The site on the antitoxin HigA, from Lentisphaerota, posed a problem of mixed chemistry. Aromatic and aliphatic patches lay among acidic side chains, so a binder had to cover greasy surface without stranding nearby charges away from water. All structures and effects on binding described here were computed, not measured.

Target sequence: MEIRTIKNDEEMRIMSERINAFLTAHADELDNLKPEDAEELELMSLVLGAYEDKRFHFPEPDPIDFIKFMMEQKRLKVKDIAPCFGTASRAYEVLNRKRNLTLAMIKKLHVALGCPADALIEA

The starting design was a 90-residue minibinder with three helices: MSLREIYRVYHFFARLIAETPDPEARALLKEAQREFMEEALERLAENAGPGRRDFDIDLDPREYRRKARLALARFLAERRDRDRDRDRDR

## Variant 1

Carrying R4L+A45T+R65K+R69S, the modelled complex appeared far less stable than the starting design. No reliable binding arrangement emerged. The binder's Arg65 and Arg69 had formed salt bridges with the target's Asp53 and Glu52. Serine could not supply such a bridge, a possible cost, though no substitution was tested alone.

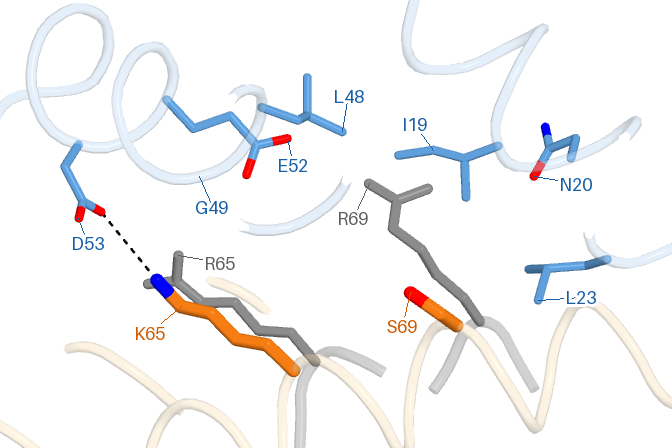
R69S and R65K near the target's Asn20, Glu52 and Asp53, with old side chains gray, new ones orange and target residues blue. Each close-up shows one of several predicted models, with close polar atoms joined by dashes; a bond that most other predictions lack is treated as absent in the text.

## Variant 2

With Y10F+L44M+N47L+L76Y swapped in, the design ended up a far stronger predicted binder. On helix 2, Met44 reached the target's Met70, and Leu47 settled against the target's Pro116, which asparagine had only grazed. The binder's Phe10 kept tyrosine's contacts, while its Tyr76 made no lasting ones. Better nonpolar coverage probably helped. All four substitutions were carried forward into the best design so far.

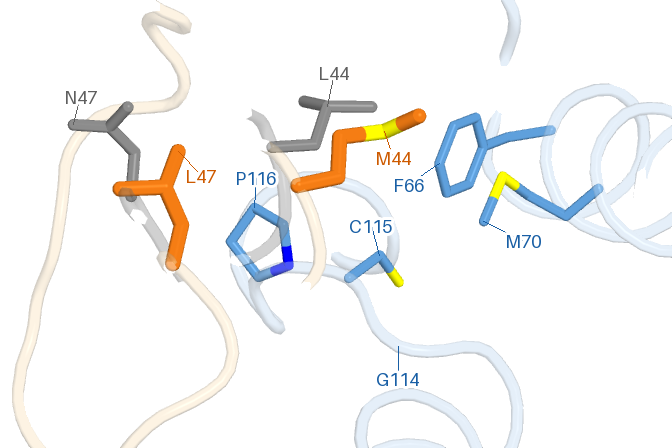
L44M and N47L beside the target's Met70 and Pro116.

## Variant 3

For R8Y+L41N+A48L+R62H, the interface was predicted to bind far worse, and no dependable pose was found. The binder's Leu41 had rested against the target's Met70 and Lys74, where a polar amide may have fitted poorly. Its Arg8 and Arg62, partners of the target's Asp53 and Glu42, were also replaced.

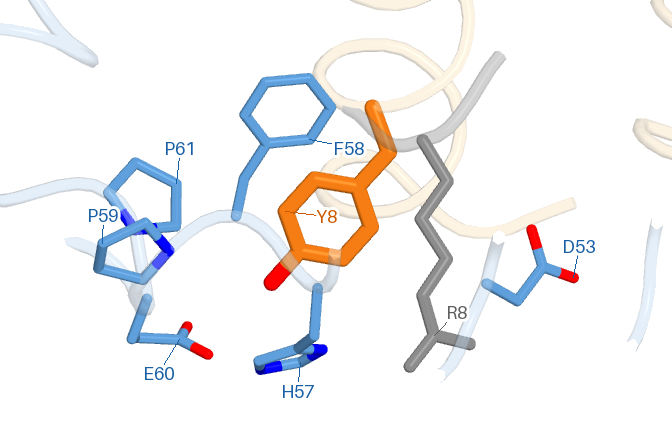
R8Y near the target's Asp53 and Phe58.

## Variant 4

Carrying Y7F+R8N+F10Y+A48V, the modelled complex appeared about as stable as the best design so far. The binder's Phe7 added the target's Phe66 to its contacts, its Tyr10 hydrogen-bonded to the target's Gln73, and its Val48 reached the target's Val111. Its Asn8 gave up arginine's contact with the target's Asp53. Gains and losses may have cancelled, and nothing was kept.

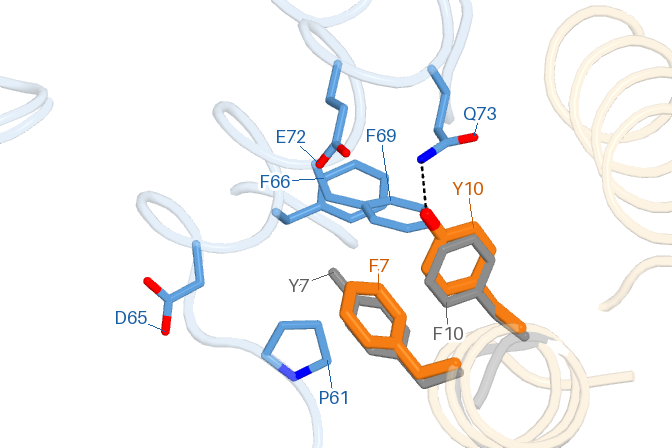
Y7F and F10Y near the target's Phe66, Phe69 and Gln73.

## Variant 5

With L3D+H11V+R69T+L70F swapped in, the design ended up a far weaker predicted binder. Its placement became uncertain. Aspartate replaced the binder's Leu3, which had touched the target's Glu60, Pro61 and Phe66, so charge burial or repulsion was plausible. The binder also lost Arg69, its link to the target's Glu52.

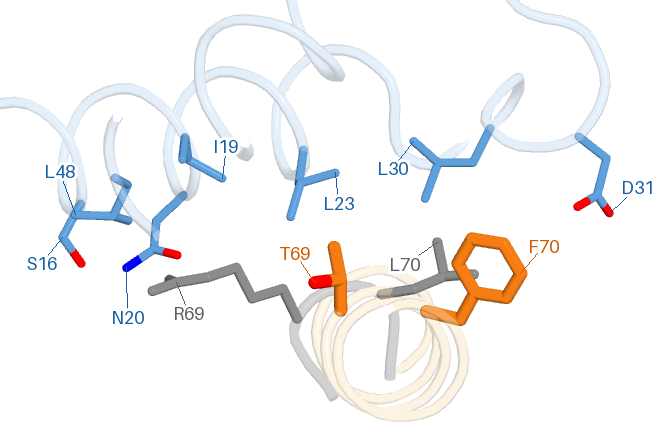
L70F and R69T, overlaid on the earlier design's pose, near the target's Ser16, Leu23 and Leu30.

## Variant 6

For M44K+A48S+R69K+L70V, the interface was predicted to bind far worse, with no trustworthy pose. Lysine put a charge where the binder's Met44 had met the target's Met70, and valine shortened a side chain that had reached the target's Leu30. Either could have hurt. Keeping a positive charge at binder position 69 did not protect this combination.

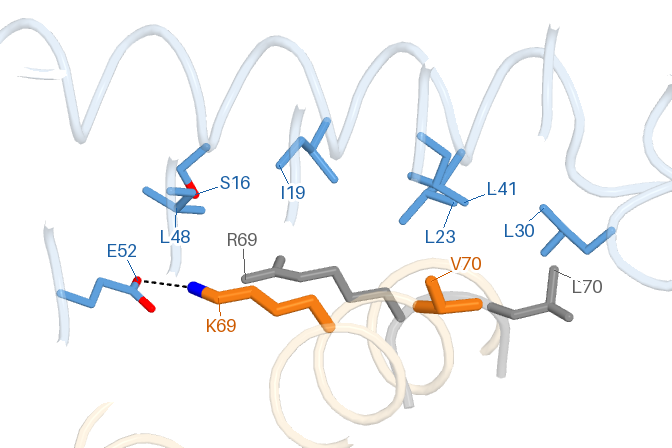
R69K and L70V near the target's Leu30 and Glu52.

## Variant 7

Carrying Y7W+L47I+F55Y+R69Y, the modelled complex appeared far less stable than the best design so far. It had no well-defined arrangement. The binder's Tyr7 had lain against the target's Pro61 and Phe69, and its Phe55 against the target's Phe66, Pro116 and Ala119. Larger rings may have crowded these spots, but Arg69 left the binder too.

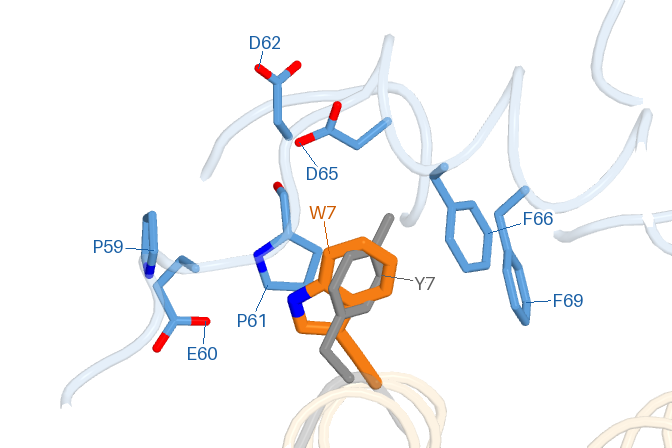
Y7W near the target's Pro61, Phe66 and Phe69.

## Variant 8

With L3A+L41R+A45E+L70A swapped in, the design ended up a far weaker predicted binder and could not be placed reliably. The alanines trimmed leucines that had covered the target's Phe66 and Leu30. Helix 2 also took on charges, with Arg41 replacing a neighbour of the target's Lys74, and Glu45 sitting where the backbone had hydrogen-bonded to the target's Gly114. Lost packing and misplaced charge were both plausible causes.

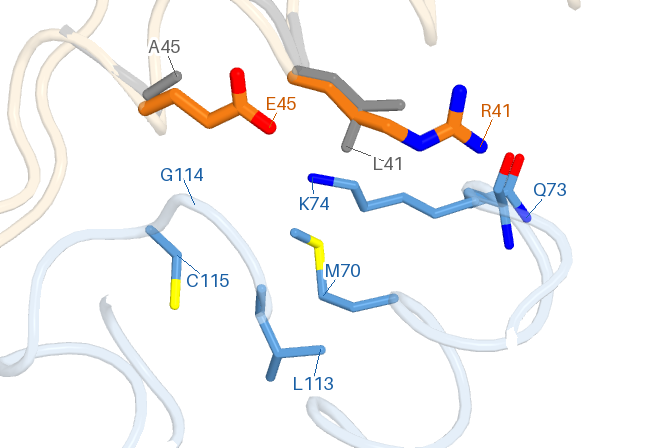
L41R and A45E, overlaid on the earlier design's pose, near the target's Met70, Lys74 and Gly114.

## Variant 9

For Y7L+M44Y+A48G+R74N, the interface was predicted to bind far worse. No credible pose remained to explain why. The binder had lost its ring at position 7, its methyl group against the target's Gly114 and Cys115, and its salt bridge to the target's Asp31. A rigid tyrosine had also replaced its flexible Met44.

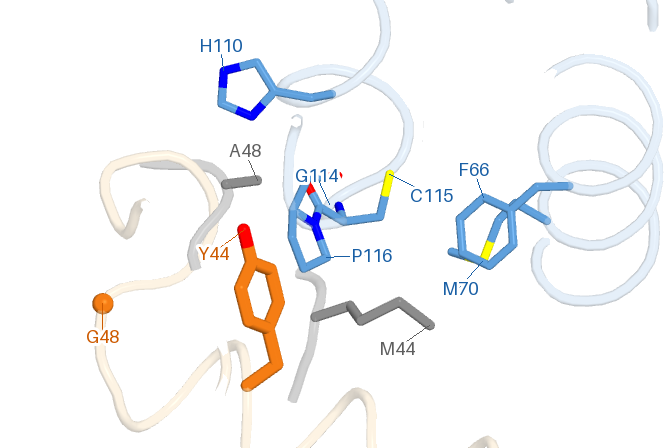
M44Y and A48G near the target's Met70, Gly114 and Cys115.

## Variant 10

Carrying R4I+H11Y+A77Y, the modelled complex appeared about as stable as the best design so far. The binder's Ile4 traded arginine's hydrogen bond to the backbone of the target's Phe58 for nonpolar contact with that residue. Its Tyr11 touched the same phenylalanine, as histidine had, and its Tyr77 only brushed the target. These positions seemed tolerant, but nothing was carried forward.

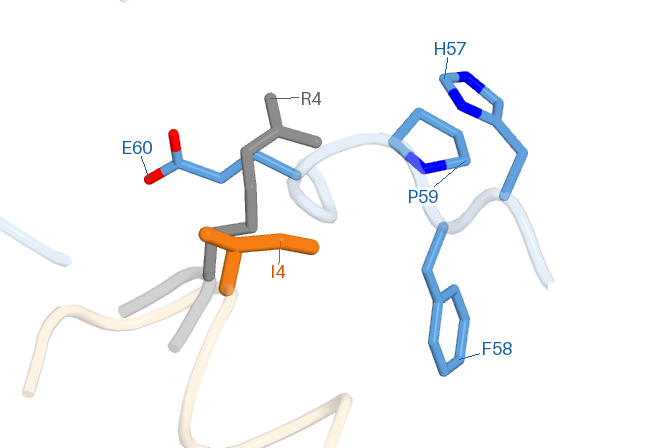
R4I beside the target's Phe58 and Glu60.

## Variant 11

With Y7K+R15Y+F55L swapped in, the design ended up a far weaker predicted binder, without a settled pose. The binder lost rings that had met the target's Phe69 and Phe66, along with the salt bridge from its Arg15 to the target's Glu52. Lysine probably suited the nonpolar surroundings of binder position 7 poorly.

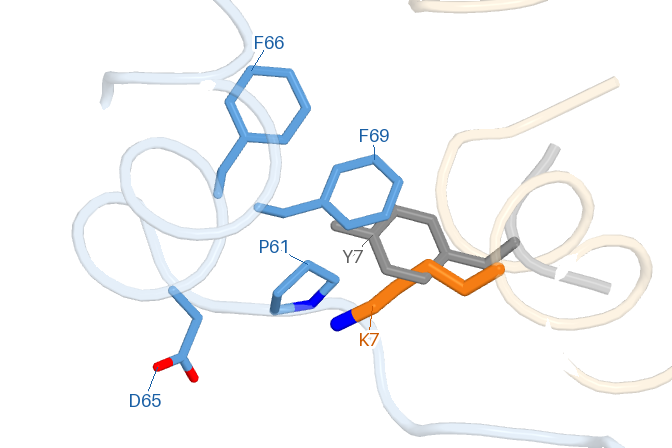
Y7K near the target's Pro61 and Phe69.

## Variant 12

For R8N+A48V+R66I+A77R, the interface was predicted to bind better. The binder's Val48 again reached the target's Val111, while its Asn8 made only glancing contacts. On helix 3, Ile66 met the target's Leu41, where arginine had found no steady partner, and Arg77 formed a salt bridge with the target's Asp28. Since R8N and A48V had brought no net gain in variant 4, the helix 3 pair may have mattered, although the backgrounds differed. This became the best design so far.

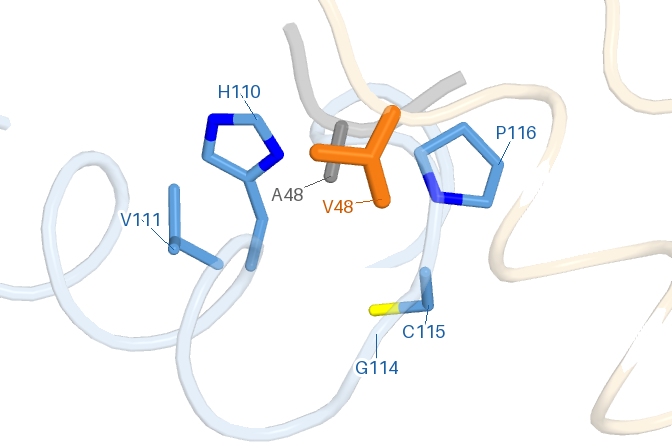
A48V beside the target's Val111, Gly114 and Cys115.

## Variant 13

Carrying L3V+F10Y+I66M+L70I, the modelled complex appeared less stable than the best design so far. The binder's shorter Val3 lost touch with the target's Glu60, and its Arg4 lost hydrogen bonds to the target's His57 and Phe58. Its Met66 shifted from the target's Leu41 to Ile19 and Leu23. Even these conservative substitutions seemed to disturb the fit.

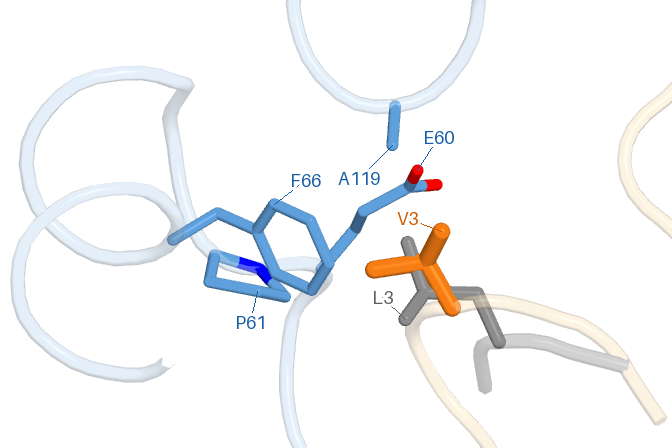
L3V near the target's Glu60, Pro61 and Phe66.

## Variant 14

With Y7F+N8R+F10Y+L41F swapped in, the design ended up a weaker predicted binder. Yet the binder's Arg8 formed a salt bridge with the target's Asp53, its Tyr10 hydrogen-bonded to the target's Gln73, and its Phe41 kept leucine's partners. Despite small losses elsewhere, the contacts did not explain the decline.

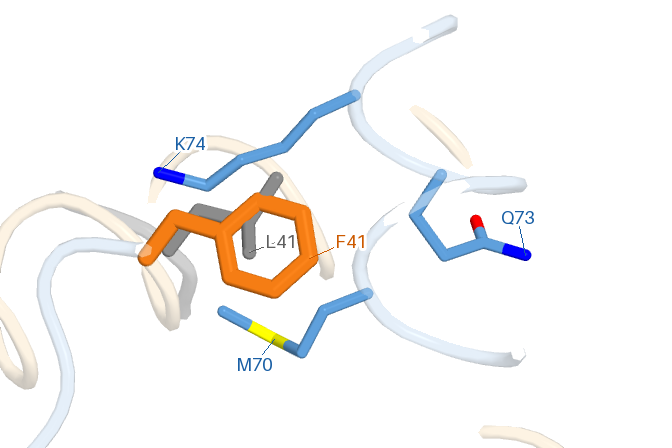
L41F beside the target's Met70, Gln73 and Lys74.

## Variant 15

For I6F+R62E+A73V, the interface was predicted to bind better. The binder's Phe6 reached the target's Phe69, whereas isoleucine had made no lasting contact. On helix 3, Glu62 hydrogen-bonded to the target's Ser45 and touched its Leu46, while Val73 fitted against the target's Leu23 and Thr24. The binder's Asn8 also gained a hydrogen bond to the target's Asp53. Filling out the edges probably helped, and this became the best design so far.

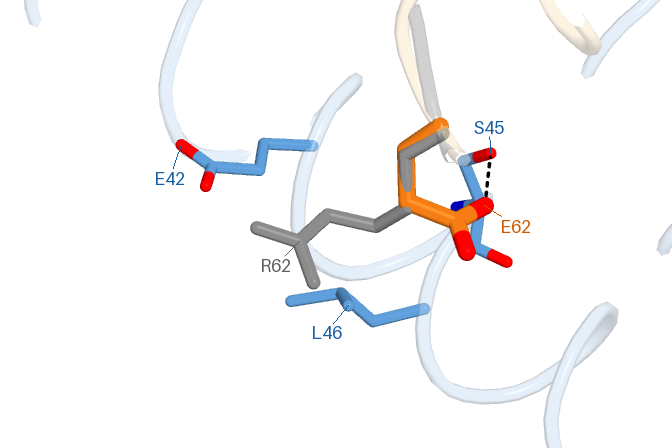
R62E near the target's Glu42, Ser45 and Leu46.

## Variant 16

Carrying R15E+R52E+F55E+E62D, the modelled complex appeared far less stable than the best design so far. The binder's loop lost both the Arg52 salt bridge to the target's Asp118 and the Phe55 contacts with the target's Phe66 and Pro116. Its shorter Asp62 no longer hydrogen-bonded to the target's Ser45. Added negative charge probably suited this acidic target poorly.

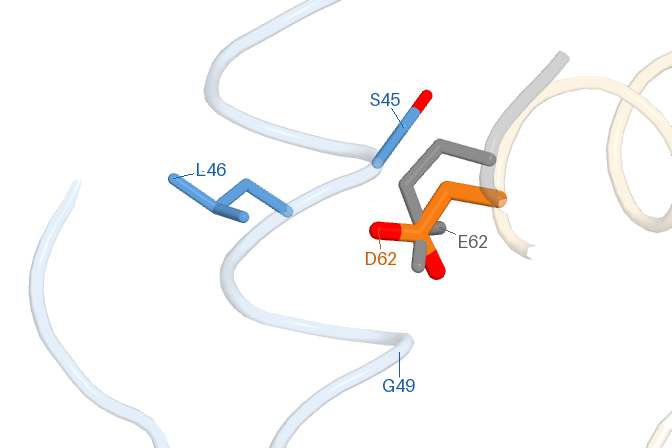
E62D beside the target's Ser45 and Leu46.

## Variant 17

With F12Y+D54H+R65M swapped in, the design ended up a weaker predicted binder. The binder's His54 removed a like-charge approach to the target's Asp118, and its Tyr12 stayed peripheral. Its Met65, however, could not keep arginine's salt bridge to the target's Asp53, a loss that may have outweighed any relief.

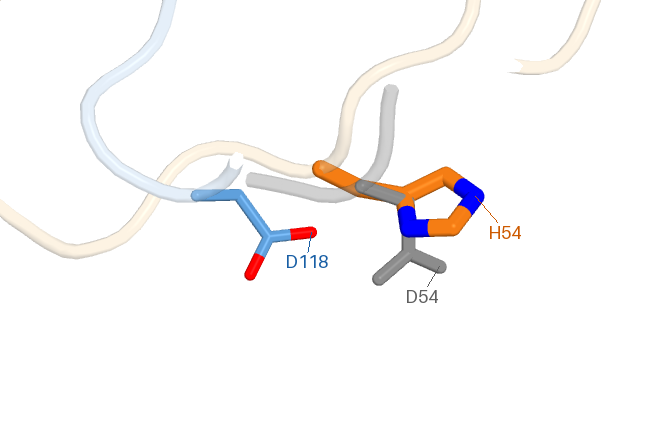
D54H near the target's Asp118.

## Variant 18

For L3F+R4A+R65G+R69T, the interface was predicted to bind far worse, and the pose became unreliable. The replaced arginines had paired with the target's Glu60, Asp53 and Glu52, so lost charge pairing was a likely cause. Glycine may also have loosened the binder's helix 3.

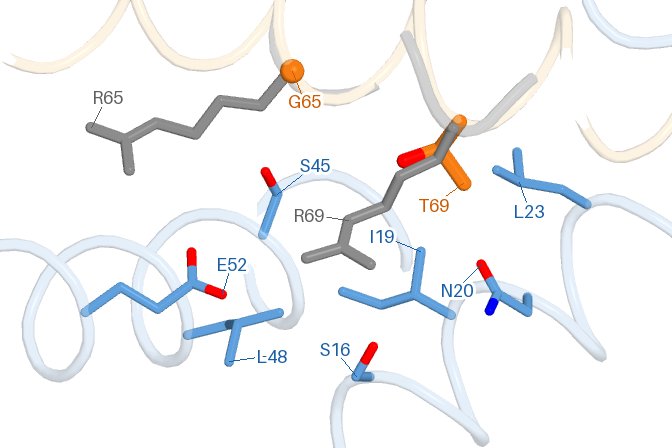
R69T and R65G, overlaid on the earlier design's pose, near the target's Ser16 and Glu52.

## What the predictions favored

The best design overall was variant 15, which combined its own substitutions with those of variants 2 and 12. It was predicted to bind far better than the start.

Final sequence: MSLREFYNVFHFFARLIAETPDPEARALLKEAQREFMEEALERMAELVGPGRRDFDIDLDPEEYRIKARLALVRFYRERRDRDRDRDRDR

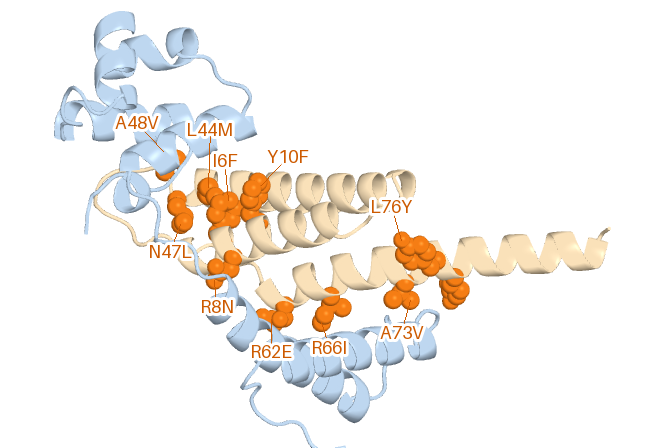
The final complex, with the target pale blue, the binder pale orange and side chains that differ from the start as orange spheres.

Substitutions always came in groups, so preferences at single positions remained inferences. The predictions favored broad nonpolar coverage. The binder's Leu3, Phe6, Tyr7, Phe10 and Phe55 covered the target's patch around Phe66 and Phe69. Its Leu41, Met44, Leu47 and Val48 spanned the target's Met70 and the stretch from Val111 to Pro116, with a backbone hydrogen bond from the binder's Ala45 to the target's Gly114. On helix 3, the aliphatic Ile66, Leu70 and Val73 met the target's Leu41, Leu30 and Leu23.

Around these patches, the predictions favored arginines at binder positions 52, 65, 69 and 77, facing the target's Asp118, Asp53, Glu52 and Asp28. Every variant that replaced the binder's Arg69 fared far worse. The binder's Glu62 showed that an acid could fit where it reached a hydrogen-bond partner. The predictions argued against putting charged or polar side chains on the nonpolar patches, shortening the leucines at binder positions 3 and 70, removing the rings at 7 and 55, and adding acids opposite the target's own.